# Reading a minibinder interface with a YCII-related protein

The binder covers a largely helical surface of a YCII-related domain-containing protein from Lentilactobacillus farraginis. Polar and charged side chains surround a few aromatic rings there, with loops along one edge. The 94-residue minibinder meets this surface mainly through its first two helices.

Target sequence: MFFFSLTYKKPISEVEKFLDKHNQYLDSFYQSGHFIFSGRKEPRIGGVILCKANSLKEAENIYHNDPFYKNKIADYNVIEFTPTKANALFKKII

Starting binder: SEEEFLKRMIKYQKKIKKKYQAGELEIEDADTFFNAFLSALEFRFPKVKNKEILKSIKEFKDKKENLTEENIEELIDLQIKIGELLLKEVKKNR

Backbone model:
């Protein structure tokens, strides 16, 4: 399982220009079953995505589709981990 | 369940088809949507042996490599066909 930590490399005004395309990317990978949840960091310096994938290479191929990545709006830092405990609502997903 | 996932996937594919027909689907967004579909097949259905399904997936991959504004609808129709064949396969094995 992979945790994506996005860090903005452009001002918020530039980030907002790509938000609709970024949301389309998120929707595509929510629909595929890879994305479990996502959200904005507090403060708004980036975002996070929880991604289910079979390998680091698959996870990288997924986030290379993000318009934020393609347009150098954000950098991705990827943390691979194995869930060992989860709330009962999440056990079916992870 | 796989049946529920496939029904949701087909519904979403039909929604994207309507978006294309309305002139509201850009080629970059279609490319991402098609990449997510291929990722979903490998993630959820890695052991498909049905020859008609495999042939249709190969046809989709070949046409996706030459993605144009003009072949987007054909690719969406192939996705829906593959989804329906998978749904029939899943129901047969119940």
């Amino acid at each position: 399982m992979f945790f994506f930590s996005l860090t903005y490399k452009k001002p918020i005004s530039e980030v907002e220009k790509f938000l609709d395309k970024h949301n389309q990317y998120l929707d595509s990978f929510y629909q595929s079953g890879h994305f479990i949840f996502s959200g904005r960091k507090e403060p708004r310096i980036g975002g996070v995505i929880l991604c289910k994938a079979n390998s680091l290479k698959e996870a990288e191929n997924i986030y290379h589709n993000d318009p934020f990545y393609k347009n150098k709006i954000a950098d991705y830092n990827v943390i691979e981990f194995t869930p060992t405990k989860a709330n009962a609502l999440f056990k079916k997903i992870i | 369940s796989e049946e529920e996932f496939l029904k949701r996937m087909i519904k979403y594919q039909k929604k994207i088809k309507k978006k294309y027909q309305a002139g509201e689907l850009e080629i970059e967004d279609a490319d991402t949507f098609f990449n997510a579909f291929l990722s979903a097949l490998e993630f959820r259905f890695p052991k498909v042996k049905n020859k008609e399904i495999l042939k249709s997936i190969k046809e989709f991959k070949d046409k996706k490599e030459n993605l144009t504004e003009e072949n987007i609808e054909e690719l969406i129709d192939l996705q829906i066909k593959i989804g329906e064949l998978l749904l029939k396969e899943v129901k047969k094995n119940r």

All structures and binding effects here are computed, and only experiments could confirm them. Each design is made from, and compared with, the incumbent, the best design so far.

## Helix 2 and its neighbour, helix 1

Q: What happens with E28Y and D29T, adjacent substitutions in the binder's helix 2?

A: Predicted affinity decreases. The binder's Glu28 and Asp29 form salt bridges with target Lys70 and Lys21, respectively. Their neutral replacements cannot: Tyr28 lies against Lys21, and Thr29 hydrogen-bonds to target Gln24. Binder Glu26 also loses its bridge to Lys21. The combined loss of charge pairing is a plausible cause.

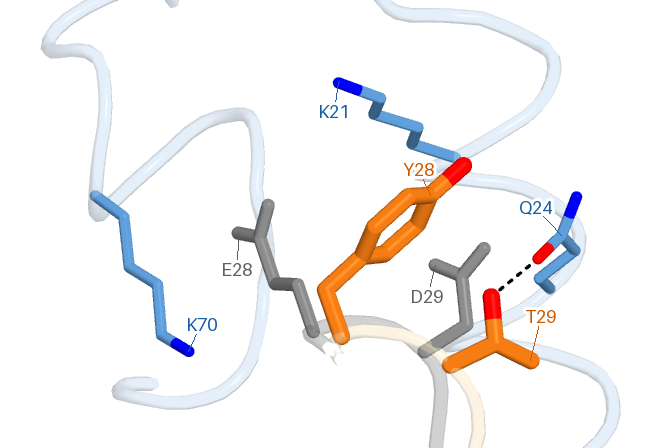
Substitutions E28Y and D29T beside target Lys21, Gln24 and Lys70, with old side chains gray, new ones orange and target residues blue. Dashes in these pictures mark polar contacts in a single prediction; some don't hold up in repeat predictions, and the text doesn't count them.

Q: How does Y12F, which removes a hydroxyl from helix 1, compare?

A: Computed binding is essentially unchanged. The binder's Tyr12 rests against target Gln31, and Phe12 keeps that contact while reaching Asp27. The hydroxyl appears dispensable, but the incumbent stays.

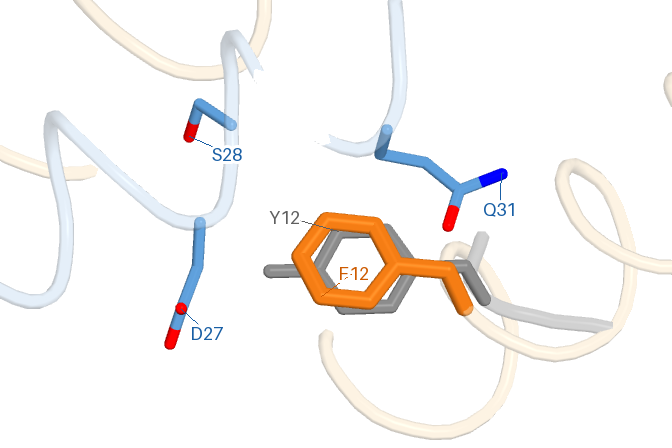
Y12F with target Asp27, Ser28 and Gln31.

Q: What about Y12R in helix 1 together with D29S in helix 2?

A: The pair is predicted to impair binding. Binder Arg12 still meets target Gln31, though with a flexible, charged chain in place of a ring. Ser29 hydrogen-bonds to target Gln24 but gives up the bridge to Lys21. Either substitution could be responsible.

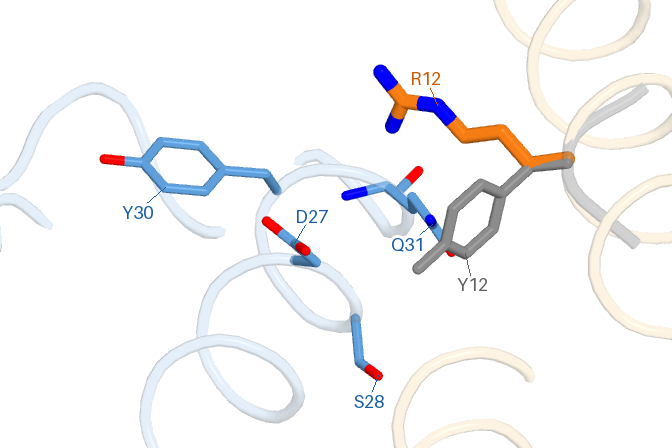
Y12R with target Asp27, Ser28, Tyr30 and Gln31.

Q: What does Y12V do on its own?

A: Computed binding goes down. Binder Val12 touches target Gln31 just as tyrosine does, so the identity of the partner does not explain the result. A short, branched side chain probably covers this surface less well than a broad ring.

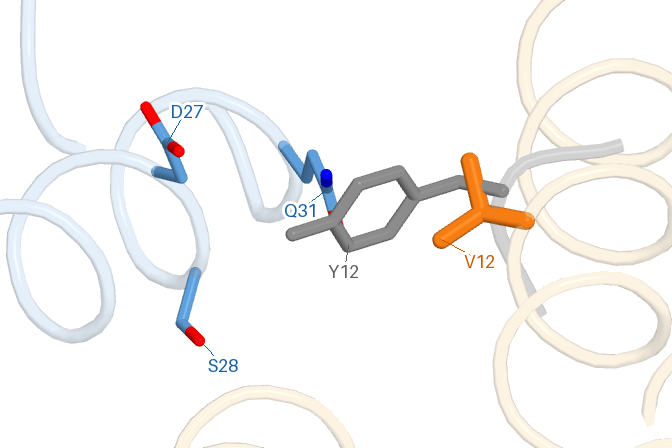
Y12V with target Asp27, Ser28 and Gln31.

Q: What follows from D29N, which turns an acid into an amide?

A: Predicted affinity holds steady. Binder Asn29 stays against target Gln24 and hydrogen-bonds to it, while the salt bridge to Lys21 disappears. That bridge seems replaceable, so its loss alone is unlikely to explain the Thr29 and Ser29 designs.

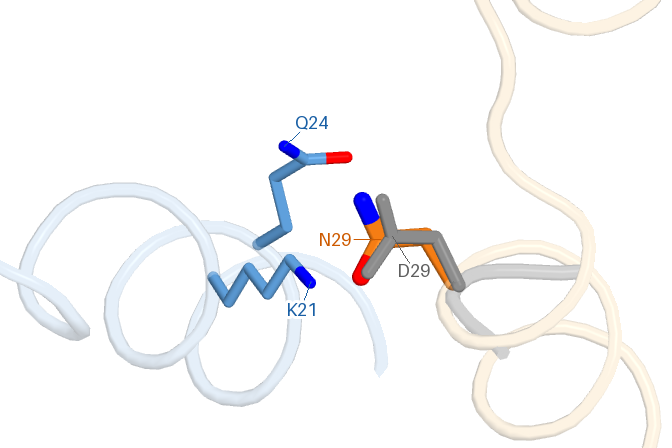
D29N with target Lys21 and Gln24.

Q: How does the binder fare with Y12L and, farther along helix 2, S39A?

A: This design is expected to reduce affinity. Binder Leu12 retains the contact with target Gln31, and Ala39, like serine, only grazes target Phe29 and His34. Given the valine result, the missing ring is a reasonable suspect, though the two substitutions are not separated.

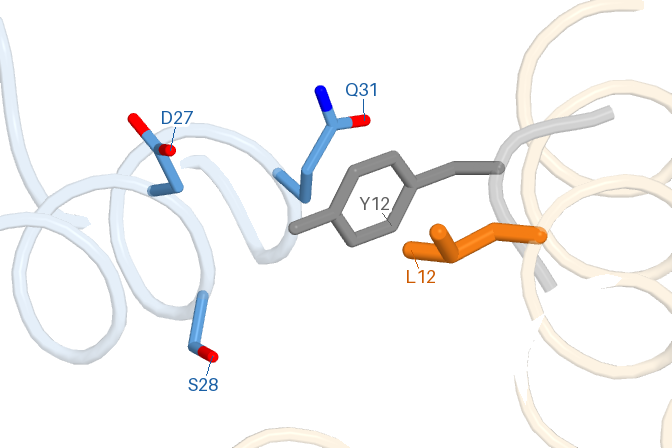
Y12L with target Asp27, Ser28 and Gln31.

Q: What comes of E26D, in the loop before helix 2, combined with S39Y?

A: Computed binding stays about level. The shorter Asp26 preserves the binder's salt bridge to target Lys21. Tyr39 reaches beyond serine to settle against target Phe29, Asn61 and Ile62, yet the added contact brings no net benefit in this pairing.

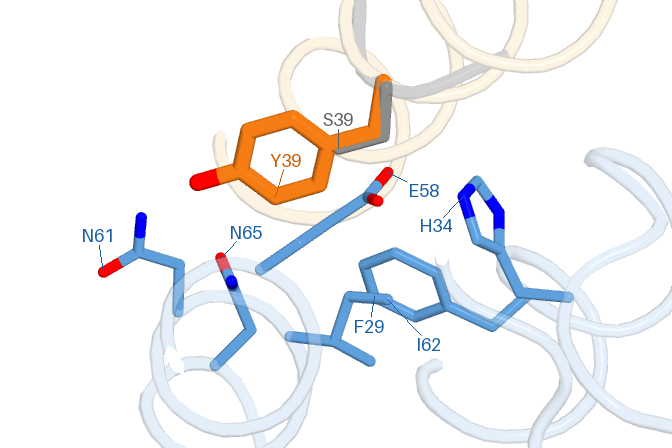
S39Y with target Phe29, His34, Glu58, Asn61, Ile62 and Asn65.

## Around target Gln31 and Ser32

Q: What is the effect of placing two amides in helix 1, R8N and M9Q?

A: Little changes in predicted affinity. The binder's Arg8 and Met9 only brush target Gln31. Asn8 remains marginal, while Gln9 moves against Gln31 and hydrogen-bonds to its backbone. An exposed hydrogen bond may do little more than replace one with water.

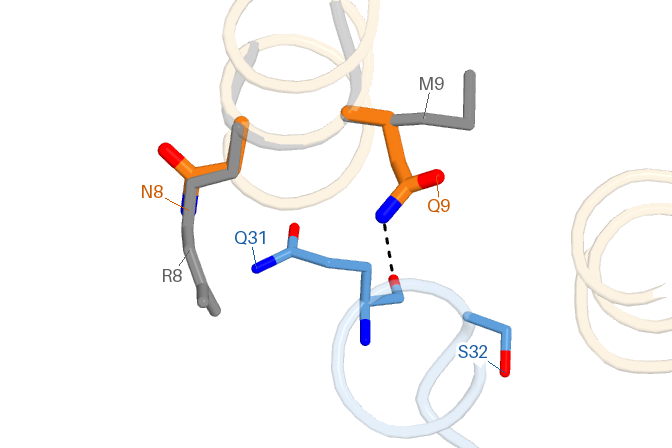
M9Q and R8N with target Gln31 and Ser32.

Q: How does R44K, an exchange of positive side chains in helix 2, turn out?

A: It is predicted to improve binding, and this design becomes the incumbent. Binder Arg44 skims target Ser32, and Lys44 skims Ser32 and Gly33. Such faint contacts do not explain the gain.

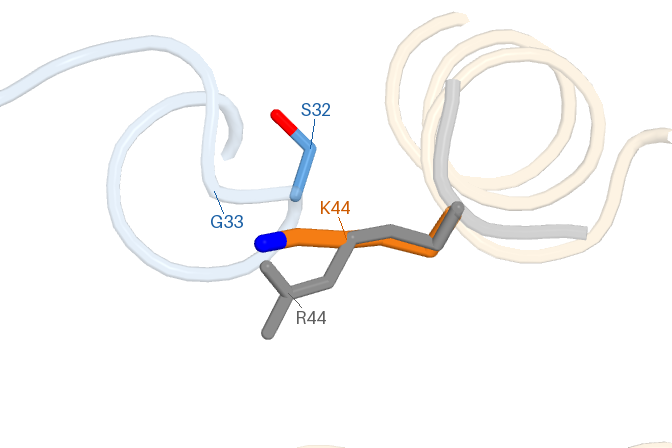
R44K with target Ser32 and Gly33.

## The face of helix 2 and its flanks

Q: With Lys44 in place, what do D29E and T32I do in helix 2?

A: Predicted affinity increases, and both are carried forward. Binder Thr32 meets target Tyr25, whereas Ile32 also reaches Asn65 and Pro67. A larger nonpolar side chain plausibly suits the tyrosine and proline rings. Glu29 trades the bridge to target Lys21 for contact and a hydrogen bond with Gln24.

Elsewhere, binder Lys19 loses its hydrogen bond to Gln24, and Glu26 its bridge to Lys21. Better packing may outweigh these losses, but neither substitution can take the credit alone.

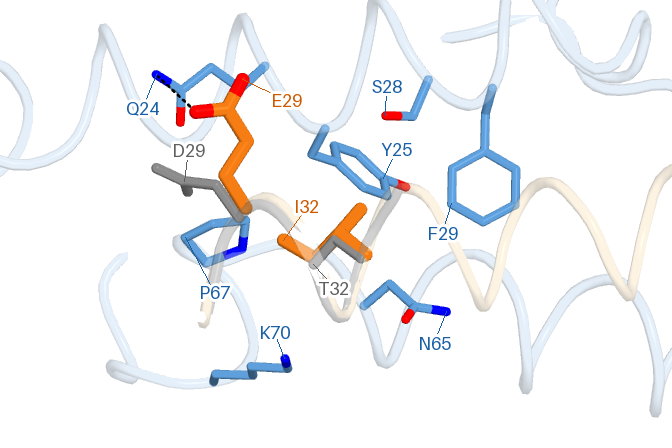
T32I and D29E with target Gln24, Tyr25, Ser28, Phe29, Asn65, Pro67 and Lys70.

Q: What happens when the loop substitution E26D is paired with S39Q?

A: The effect on computed binding is negligible. Binder Asp26 restores the salt bridge to target Lys21, and Gln39 lies against target Phe29 and Ile62. Binder Glu29 now bonds to Gln24 through its backbone instead of its side chain. Neither substitution is kept.

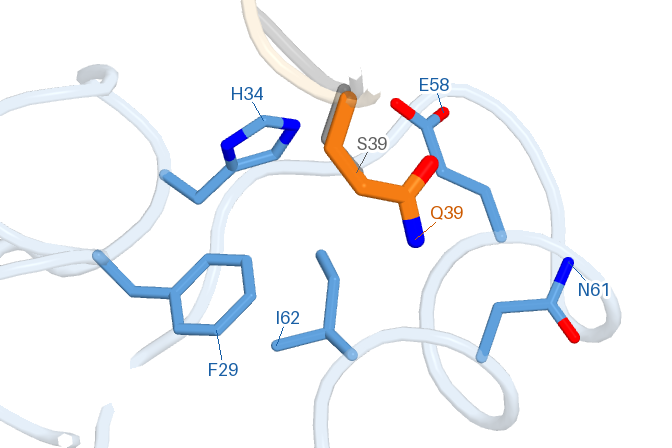
S39Q with target Phe29, His34, Glu58, Asn61 and Ile62.

Q: What does Y12F in helix 1 do alongside F33V in helix 2?

A: Together they are predicted to boost binding, giving a new incumbent. Binder Phe12 spans target Asp27, Ser28 and Gln31. Val33 sits against target Gln24, where the bulkier Phe33 only grazed Ser28 and Gln31. Binder Lys19 and Glu26 regain their bonds to Gln24 and Lys21, while Glu29 loses its hydrogen bond to Gln24 and leans on Lys21.

Shrinking residue 33 may let the neighbouring ring settle better. Y12F alone was neutral in an earlier background, so F33V or the combination may be what matters.

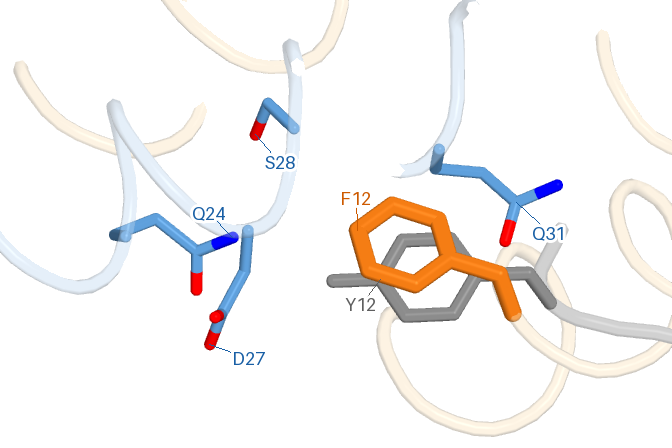
Y12F with target Gln24, Asp27, Ser28 and Gln31.

## Toward the ends of the helices

Q: What results from F5Q and M9Q, a turn apart in helix 1?

A: The design is predicted to diminish binding. Binder Phe5 covers target Ser32, whereas both glutamines merely brush Gln31. Binder Lys44 gains contact with Ser32 and a hydrogen bond to the Gln31 backbone, evidently without compensating. Losing the ring is a likely cost, although M9Q may contribute.

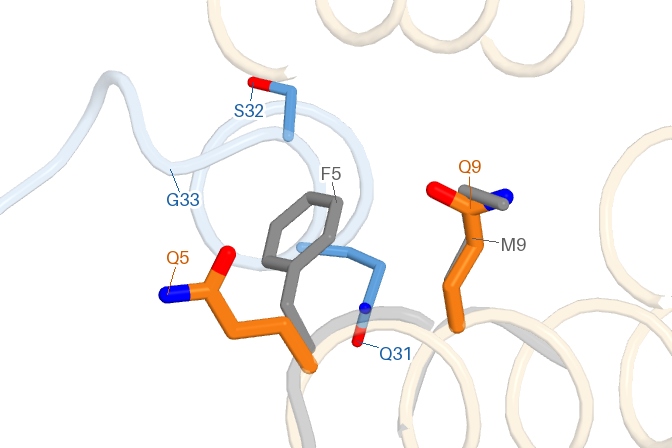
F5Q and M9Q with target Gln31, Ser32 and Gly33.

Q: How does S39F behave as a single substitution in helix 2?

A: Predicted affinity is much the same. Binder Phe39 contacts target Phe29, Glu58, Asn61 and Ile62, where serine has only glancing contact with Phe29 and His34. As with tyrosine and glutamine, there seems to be room here but little reward for filling it.

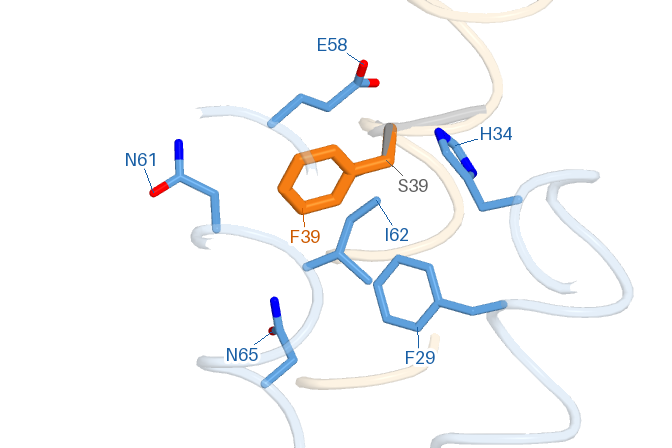
S39F with target Phe29, His34, Glu58, Asn61, Ile62 and Asn65.

Q: What about E2L, at the start of helix 1?

A: Computed binding hardly moves. Neither glutamate nor leucine at binder position 2 makes lasting contact with the target, so the added hydrophobic surface has no partner there.

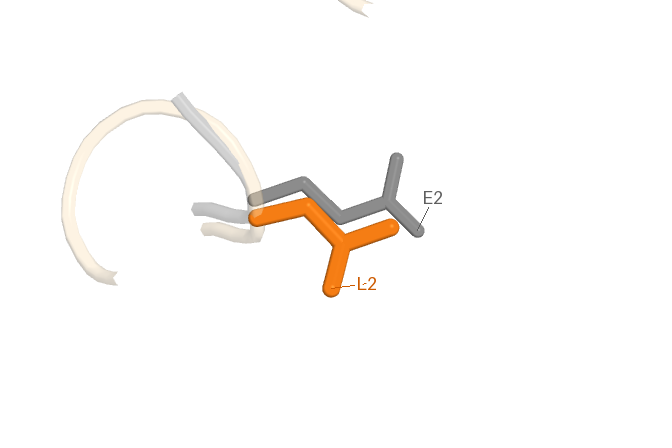
E2L, with no target residue close enough to be drawn.

Q: What do M9Q in helix 1 and I27F in helix 2 do together?

A: Predicted affinity decreases. Binder Gln9 and the backbone of Arg8 gain hydrogen bonds to target Gln31, while residue 27 stays clear of the target before and after. However, binder Phe12 loses contact with target Ser28, Glu29 with Lys21, and Val33 with Gln24. The bulkier Phe27 may shift the binder's helices, though its effect is not isolated.

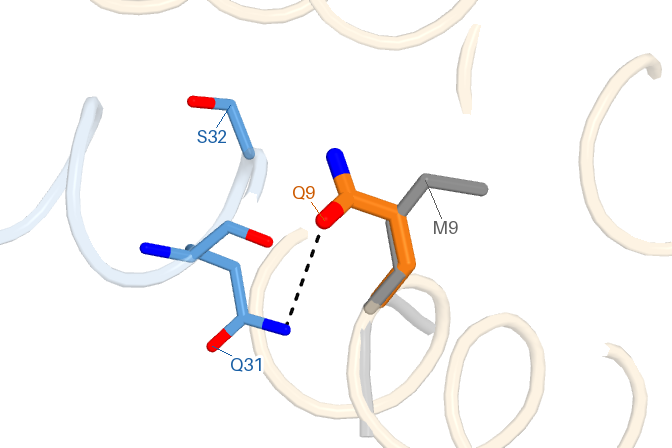
M9Q with target Gln31 and Ser32.

## What this surface asks of a binder

The best design carries Y12F, D29E, T32I, F33V and R44K. Its predicted binding is far better than that of the starting binder, and its modelled interface is confident.

Final binder: SEEEFLKRMIKFQKKIKKKYQAGELEIEEADIVFNAFLSALEFKFPKVKNKEILKSIKEFKDKKENLTEENIEELIDLQIKIGELLLKEVKKNR

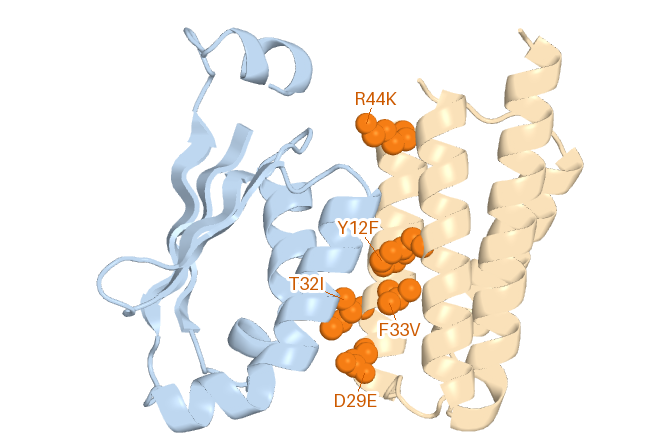
The whole final complex, with the target pale blue, the binder pale orange and side chains that differ from the start as orange spheres.

On helix 1, the predictions favor aromatic rings: binder Phe5 over target Ser32, and Phe12 across Asp27, Ser28 and Gln31. On helix 2, they favor Ile32 against target Tyr25 and Pro67, and a compact Val33 by Gln24, each gained as part of a pair. Lysine is preferred to arginine at 44, for unclear reasons.

Several binder contacts persist without being tested. Ala36 fits against target Ser28 and Phe29, Ala40 against Ser32, and Phe43 against the loop residues Gly33, His34, Lys52 and Asn54. Asn35 hydrogen-bonds to target Asn65, and Lys19 to Gln24.

Binder acids face the target's lysines, with Glu26 and Glu29 beside Lys21 and Asp31 paired with Lys70, although no single salt bridge is shown to be essential. The predictions argue against stripping several of these charge pairs at once, replacing the ring at 12 with a non-aromatic side chain, or combining Gln9 with Gln5 or Phe27. Extra bulk at 39 offers no computed advantage, and new hydrogen bonds to target Gln31 appear a poor trade for close packing.